User: What is the target?

Advisor: It is a DUF2272 domain-containing protein from Alphaproteobacteria, possibly just one domain of it. The site is mostly helical, with adjoining loops. All structures and effects on binding described here are computed predictions, not laboratory measurements.

User: The target sequence is: MTIFTEKLAQICLAEYARWDNGAGRETQGNINNLTGRTVQGGIRPAWSSAFVSFCIRKAGAGTKFKYSQAHCHYIDAAMKASAGTNAGYGYRAMKPAAYTPKVGDIICGGREYAKTYDYDQAKMIYQADSFYPSHGDIVIEVTTTHAITIGGNIIHNVDRKKLSLDGNGRLLPRKDGSKSYPWIAVLACEI
The starting minibinder is: MVREMLRKFLEIKDRLPRYLRIQALMMIELLEEAVAEGKDELDESEEEWYSSVLREGQEYVRQ

The two are predicted to dock like this:
């Protein structure tokens, strides 16, 4: 745990308390107007990436993070850093099956058509900073069985989640009904 | 220009739809901290991010 990651976790917890689901929950009624989503236009996620960027900027990441309205931008930056082409970036993209999440890390998965993306598929498309629907949540606590995260939600306000770990402390696949989906990456904080 | 961008966000924030107003409030907080620290300029990533939100907000209030 560093000064940065301790401060980041404190900021996320403070925001969760300020933005609990009752204070900022948006209804589905006018979702395109409220979330910035339009019909099938591929509109950027409304504010959830901005929430991650806000917390990280406020924690003092300075120039070591790619702040953005789109999660895939900071994920791509971390994959470039892992490939050795974005030196000085504060995060490195790690394969979920080969890395144990720590406080201050960002856990990333695909959404919509990218729901099946794993690390290697995202690696193949990161070069162009191309948009793909994704989501990242900041790790604020790790137990032997779970990584606890805080992040924004496209439809909801600020969410706290419990993500299952296997016996080696590695992320288990995501569940969506009866189906399982891979994570793209754990962004390992090096700040 | 940190102060100029802060002024622009403050000018529009109360006329924004909730999803943009939330982002504007986050950016106001960050920009106010930068002013208090005597910071005069933004890095490229910050400028891009703040400008994209501001532009979207200005377009909304214009209509």
């Amino acid at each position: 745990m560093t000064i940065f990651t301790e401060k980041l976790a404190q900021i996320c917890l403070a925001e969760y308390a300020r933005w609990d689901n009752g204070a900022g929950r948006e209804t589905q009624g006018n979702i395109n107007n409220l979330t910035g989503r339009t019909v099938q236009g591929g509109i950027r996620p409304a504010w959830s990436s901005a929430f991650v960027s806000f917390c990280i900027r406020k924690a003092g990441a300075g120039t070591k993070f790619k702040y953005s309205q789109a999660h895939c931008h900071y994920i791509d930056a971390a994959m470039k850093a892992s490939a050795g082409t974005n030196a000085g970036y504060g995060y490195r993209a790690m394969k979920p099956a080969a890395y144990t999440p720590k406080v201050g890390d960002i856990i990333c998965g695909g959404r919509e058509y990218a729901k099946t993306y794993d690390y290697d598929q995202a690696k193949m498309i990161y070069q162009a900073d191309s948009f793909y629907p994704s989501h990242g949540d900041i790790v604020i606590e790790v137990t032997t069985t779970h990584a606890i995260t805080i992040g924004g939600n496209i439809i909801h306000n600020v969410d706290r989640k419990k993500l299952s770990l296997d016996g080696n402390g590695r992320l288990l696949p995501r569940k969506d009904g009866s189906k399982s989906y891979p994570w793209i990456a754990v962004l390992a904080c090096e700040i | 220009m940190v102060r100029e961008m802060l002024r622009k966000f403050l000018e529009i924030k109360d006329r924004l739809p909730r999803y943009l107003r939330i982002q504007a409030l986050m950016m106001i907080e960050l920009l106010e901290e930068a002013v208090a620290e005597g910071k005069d300029e933004l890095d490229e990533s910050e400028e891009e991010w703040y400008s994209s939100v501001l532009r979207e907000g200005q377009e909304y209030v214009r209509q």

Does Ile22Tyr/Glu33Tyr in the binder improve predicted binding, or is it a liability?

Advisor: It's a large predicted liability. Tyr22 rests on target Trp19 and Trp47 as isoleucine does, but Tyr33 gives up the salt bridge to target Lys58. The lost charge pair or the added bulk could be responsible.

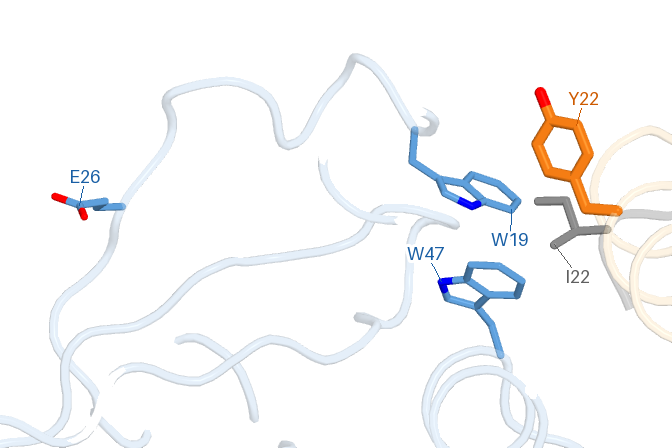
Ile22Tyr near target Trp19 and Trp47, with the old side chain gray, the new one orange and target residues blue. These views use one predicted model apiece and draw its polar contacts as dashes; the discussion ignores those that don't recur across predictions.

User: True or false: relative to the parent sequence, our best so far, Arg18Pro/Glu33Asp would favor binding.

Advisor: False; predicted binding is about the same, so the parent stays. Pro18 loses the salt bridge to target Glu26, while Asp33 keeps the one to target Lys58. The first looks dispensable, and a shorter acid seems adequate for the second.

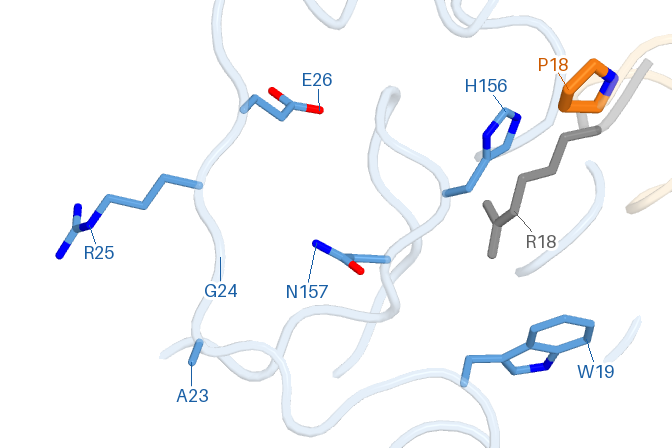
Arg18Pro near target Glu26, His156 and Asn157.

User: Judge the Arg18Tyr/Leu30Phe candidate: does binding drop?

Advisor: Yes, it's predicted to drop. Tyr18 trades target Glu26 for Leu34 and Asn157. Phe30 keeps leucine's target partners, Phe54, Arg57 and Lys58, but binder Glu29 and Glu33 lose their respective salt bridges to target Arg18 and Lys58. The ring may crowd its neighbors.

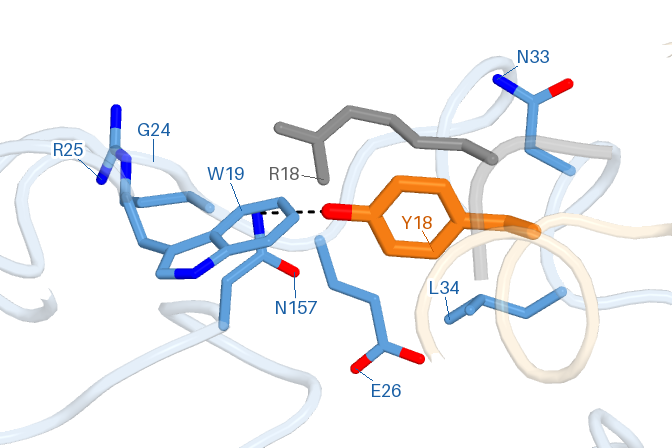
Arg18Tyr near target Glu26, Leu34 and Asn157.

User: Does Trp49Phe/Glu56Asp help or hurt?

Advisor: It improves predicted binding and becomes the parent sequence. Phe49 loses tryptophan's contact with target Phe54 but still sits against Ala50, Ser53, Tyr67 and Ser68. Asp56 hydrogen-bonds to target Gln69, which glutamate only grazes. Either the smaller ring or the new bond could explain the gain.

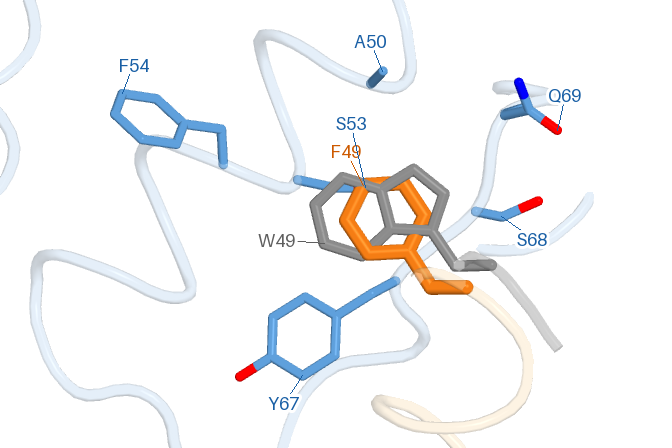
Trp49Phe among target Ala50, Ser53, Phe54 and Tyr67.

User: True or false: Leu30Ala/Val53Ile would favor binding.

Advisor: False; the model strongly disfavors it. Alanine hardly reaches target Phe54 and Arg57, whereas leucine lies against both and Lys58. Ile53 keeps valine's contact with target Gln69, so lost nonpolar packing at 30 is the likelier cause.

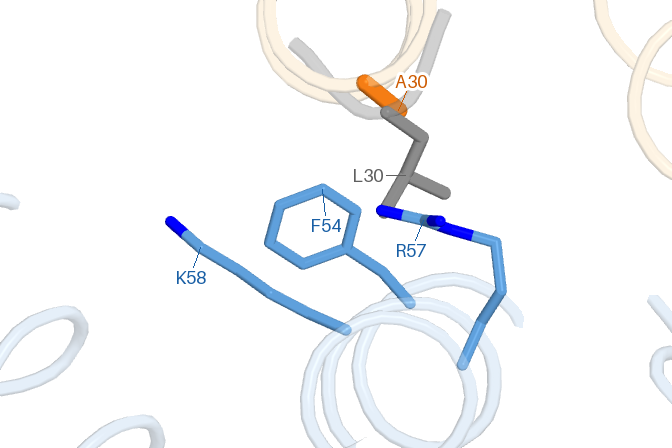
Leu30Ala facing target Phe54, Arg57 and Lys58.

User: Judge Met26Leu/Ala34Asp/Val53Ile: does binding drop?

Advisor: No, predicted binding climbs, and all three substitutions carry forward. Leu26 lets go of target Ala50 but keeps Trp47, Phe51 and Phe54, an aromatic patch suited to a hydrophobic side chain. Asp34 forms a salt bridge with target Arg57 where alanine has no stable contact, and Ile53 stays on target Gln69. Their separate contributions are unresolved.

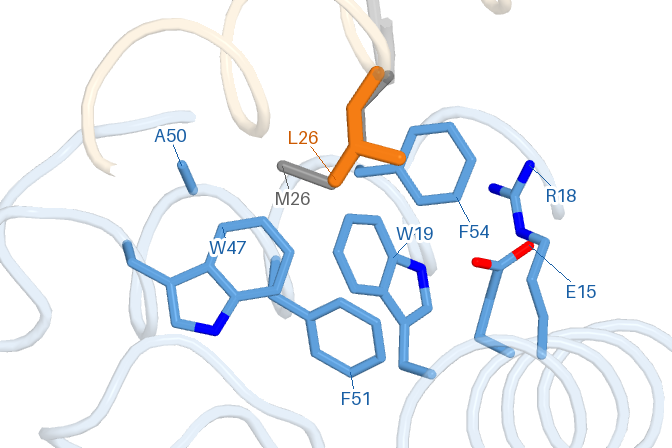
Met26Leu against target Trp47, Phe51 and Phe54.

User: Is Leu30Glu/Ser52Tyr an improvement or a liability?

Advisor: It's a severe predicted liability, with no reliable bound arrangement. Glutamate puts a charge where leucine covers target Phe54, and tyrosine replaces a small serine that hydrogen-bonds to target Gln69. Either could disrupt the fit.

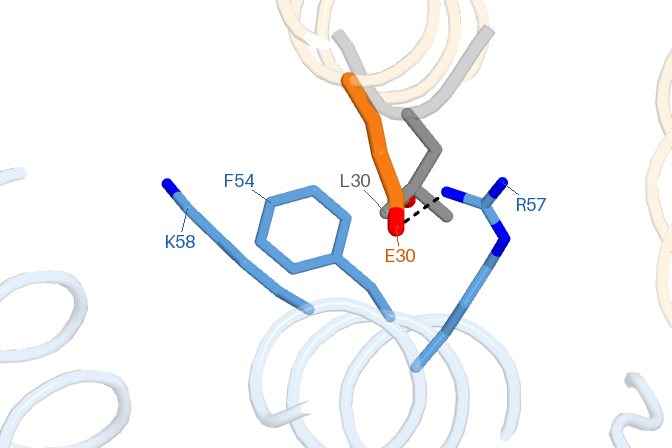
Leu30Glu near target Phe54, Arg57 and Lys58.

User: True or false: Tyr19His/Ile22Pro/Phe49Trp would favor binding.

Advisor: False; predicted binding weakens. His19 swaps tyrosine's packing on target His156 for a backbone hydrogen bond to it and contact with Ile31. Pro22 keeps isoleucine's partners, and Trp49 regains target Phe54, but binder Gln23 loses its hold on target Ala50 and Gln69. Proline may distort the helix, or the larger ring may fit less well.

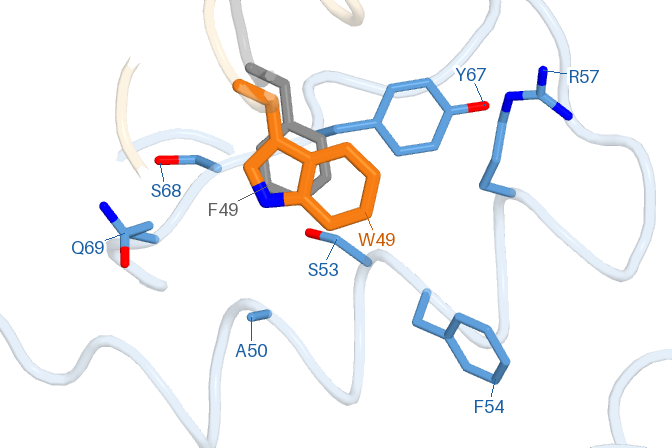
Phe49Trp among target Ala50, Ser53, Phe54 and Tyr67.

User: Does binding drop with Leu26Met/Ile53Val?

Advisor: Yes, it drops in the prediction. Met26 regains target Ala50 and Val53 still meets target Gln69, while binder Ile22 loses target His156. Since Asp34 remains, the comparison suggests that Leu26, Ile53 or both contribute in their own right.

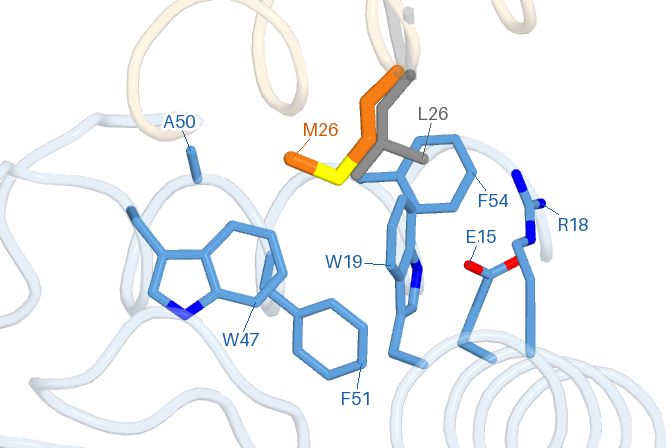
Leu26Met near target Trp47, Ala50, Phe51 and Phe54.

User: Does Ile53His/Glu59Ser improve binding, or is it a liability?

Advisor: It's a major predicted liability, and the model cannot place the binder with confidence. In the parent, Ile53 leans on target Gln69, while Glu59 only brushes target Arg37. That makes the polar ring at 53 the stronger suspect.

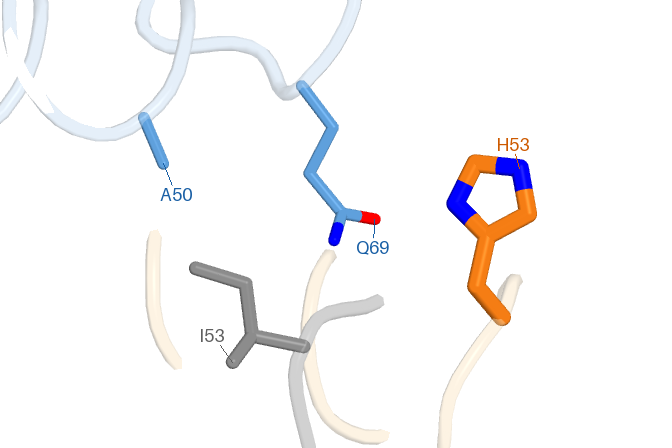
Ile53His laid onto the parent's pose, near target Ala50 and Gln69.

User: True or false: Tyr19Asp/Leu26Met would favor binding.

Advisor: False; it's expected to disfavor binding. Asp19 loses tyrosine's contact with target His156. Met26 again adds target Ala50, and again binder Ile22 slips off His156. That repetition hints that leucine seats the helix better, though losing the ring at 19 may also matter.

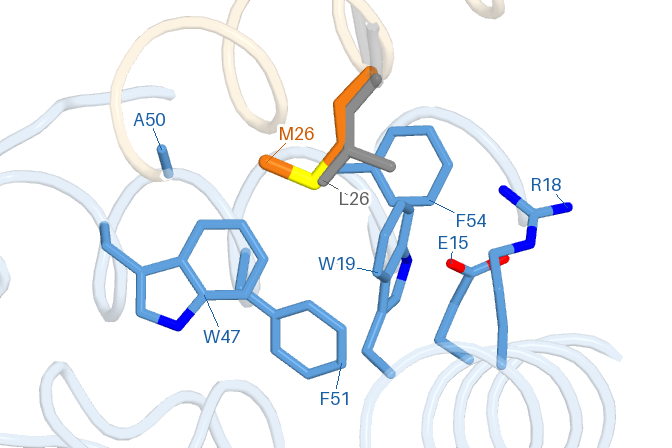
Leu26Met beside target Trp19, Trp47, Ala50 and Phe54.

User: Judge Glu48Arg/Phe49Arg: does binding drop?

Advisor: Yes, predicted binding falls sharply, and no dependable pose emerges. Arg48 reverses the charge that pairs with target Lys66, and Arg49 replaces the ring nestled against target Ala50 and Tyr67. Added positive charge probably suits neither place.

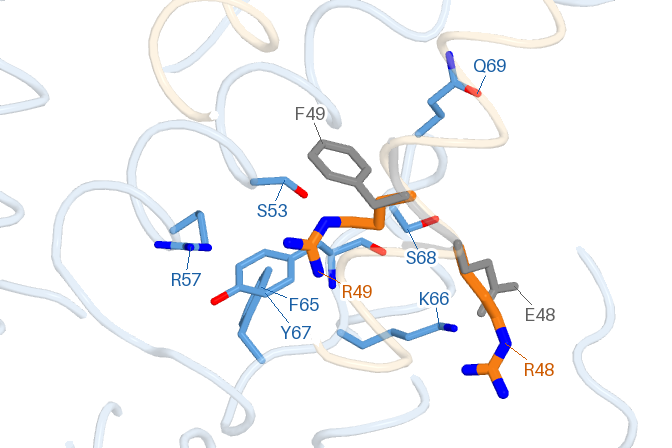
Glu48Arg/Phe49Arg laid onto the parent's pose, near target Arg57, Lys66 and Tyr67.

User: Is Tyr19His/Glu46Ala a gain or a liability?

Advisor: It's a predicted gain and becomes the parent sequence. His19 rests on target His156 as tyrosine does, and binder Arg18 now packs there too. Ala46 gives up glutamate's salt bridge to target Arg57 and most of its contact with Tyr67. Arg57 now pairs with binder Asp43, leaving Asp34, and is no longer close to the like charge of binder Lys39. This rearrangement may help, but neither substitution is isolated.

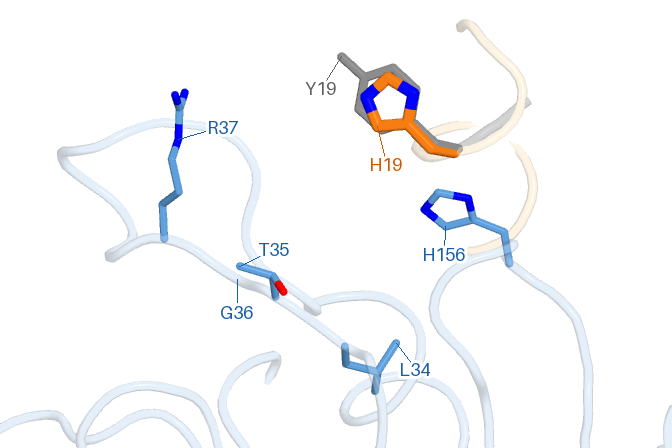
Tyr19His near target Leu34, Arg37 and His156.

User: True or false: Arg18Val/Leu30Gly would favor binding.

Advisor: False; predicted binding is far weaker. Val18 leaves target His156 for Thr27 and Leu34, and Gly30 scarcely meets target Phe54 and Arg57. Binder His19 and Ile22 also lose His156, and binder Leu26 loses target Trp47. Glycine removes leucine's packing and may loosen the helix, which fits the earlier result with alanine.

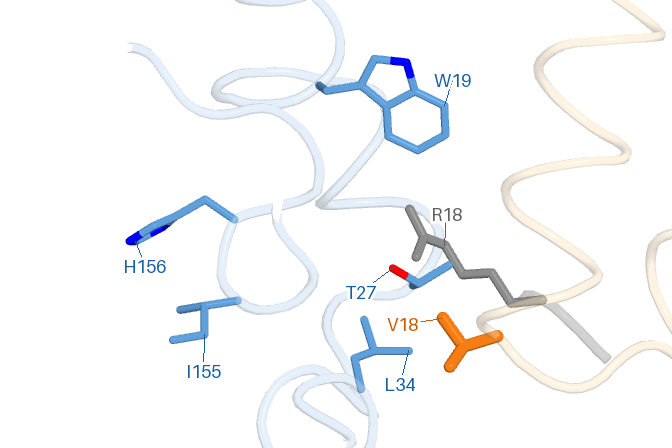
Arg18Val near target Thr27, Leu34 and His156.

User: Judge Met27Phe/Phe49Gln: does binding drop?

Advisor: Yes, it's predicted to drop steeply, with no trustworthy placement. Phe27 adds bulk where methionine only skims target Phe54, and Gln49 removes the ring lying against target Ala50, Ser53, Tyr67 and Ser68. As with arginine, a flexible polar side chain at 49 is a plausible cause.

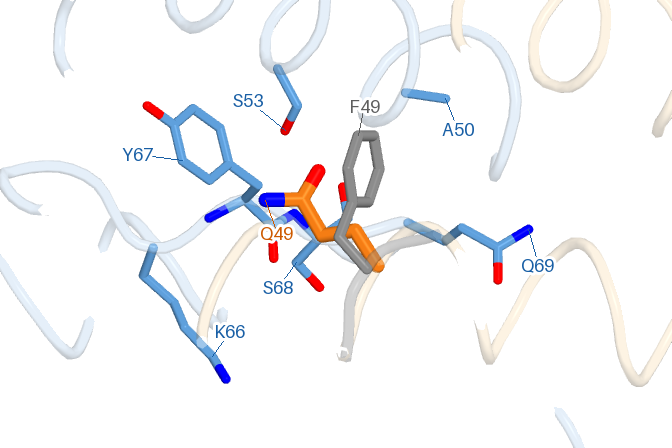
Phe49Gln laid onto the parent's pose, near target Ala50, Ser53 and Tyr67.

User: Which design is best overall?

Advisor: It carries Tyr19His/Met26Leu/Ala34Asp/Glu46Ala/Trp49Phe/Val53Ile/Glu56Asp. It is predicted to bind far better than the start, with a confidently modelled interface.

Its sequence is: MVREMLRKFLEIKDRLPRHLRIQALLMIELLEEDVAEGKDELDESAEEFYSSILRDGQEYVRQ

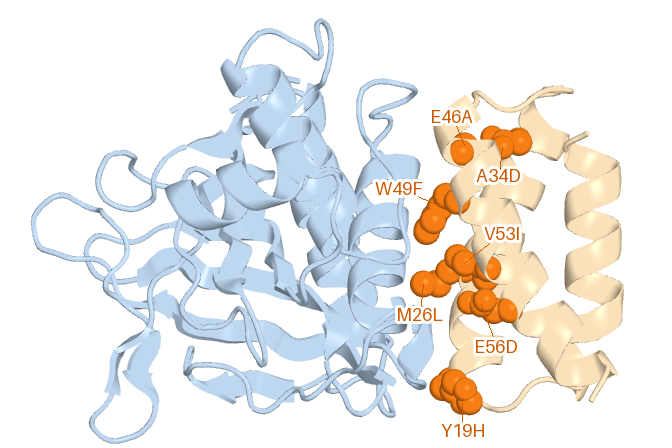
The final complex, with the target pale blue, the binder pale orange and side chains that differ from the start as orange spheres.

User: What does this target want from a binder?

Advisor: The predictions favor a hydrophobic core: binder Ile22 on target Trp19 and Trp47, Leu26 on target Trp47, Phe51 and Phe54, Leu30 on target Phe54, and Phe49 against target Ala50 and Tyr67. Binder Ile53 packs on target Gln69, with Gln23, Ser52 and Asp56 supplying hydrogen bonds, and a ring at binder position 19 meets target His156.

Around that core they favor acids, with binder Glu29 and Glu33 at target Lys58, Asp43 at target Arg57, and Glu48 at target Lys66. Not every salt bridge seems necessary, since the best design does without Glu46.

Substitutions are made in groups, so individual blame is inferred. Still, the predictions argue against shrinking, enlarging or charging binder Leu30, against polar replacements at 49 or 53, against tyrosine or proline at 22, and against removing the acids at 33 and 48.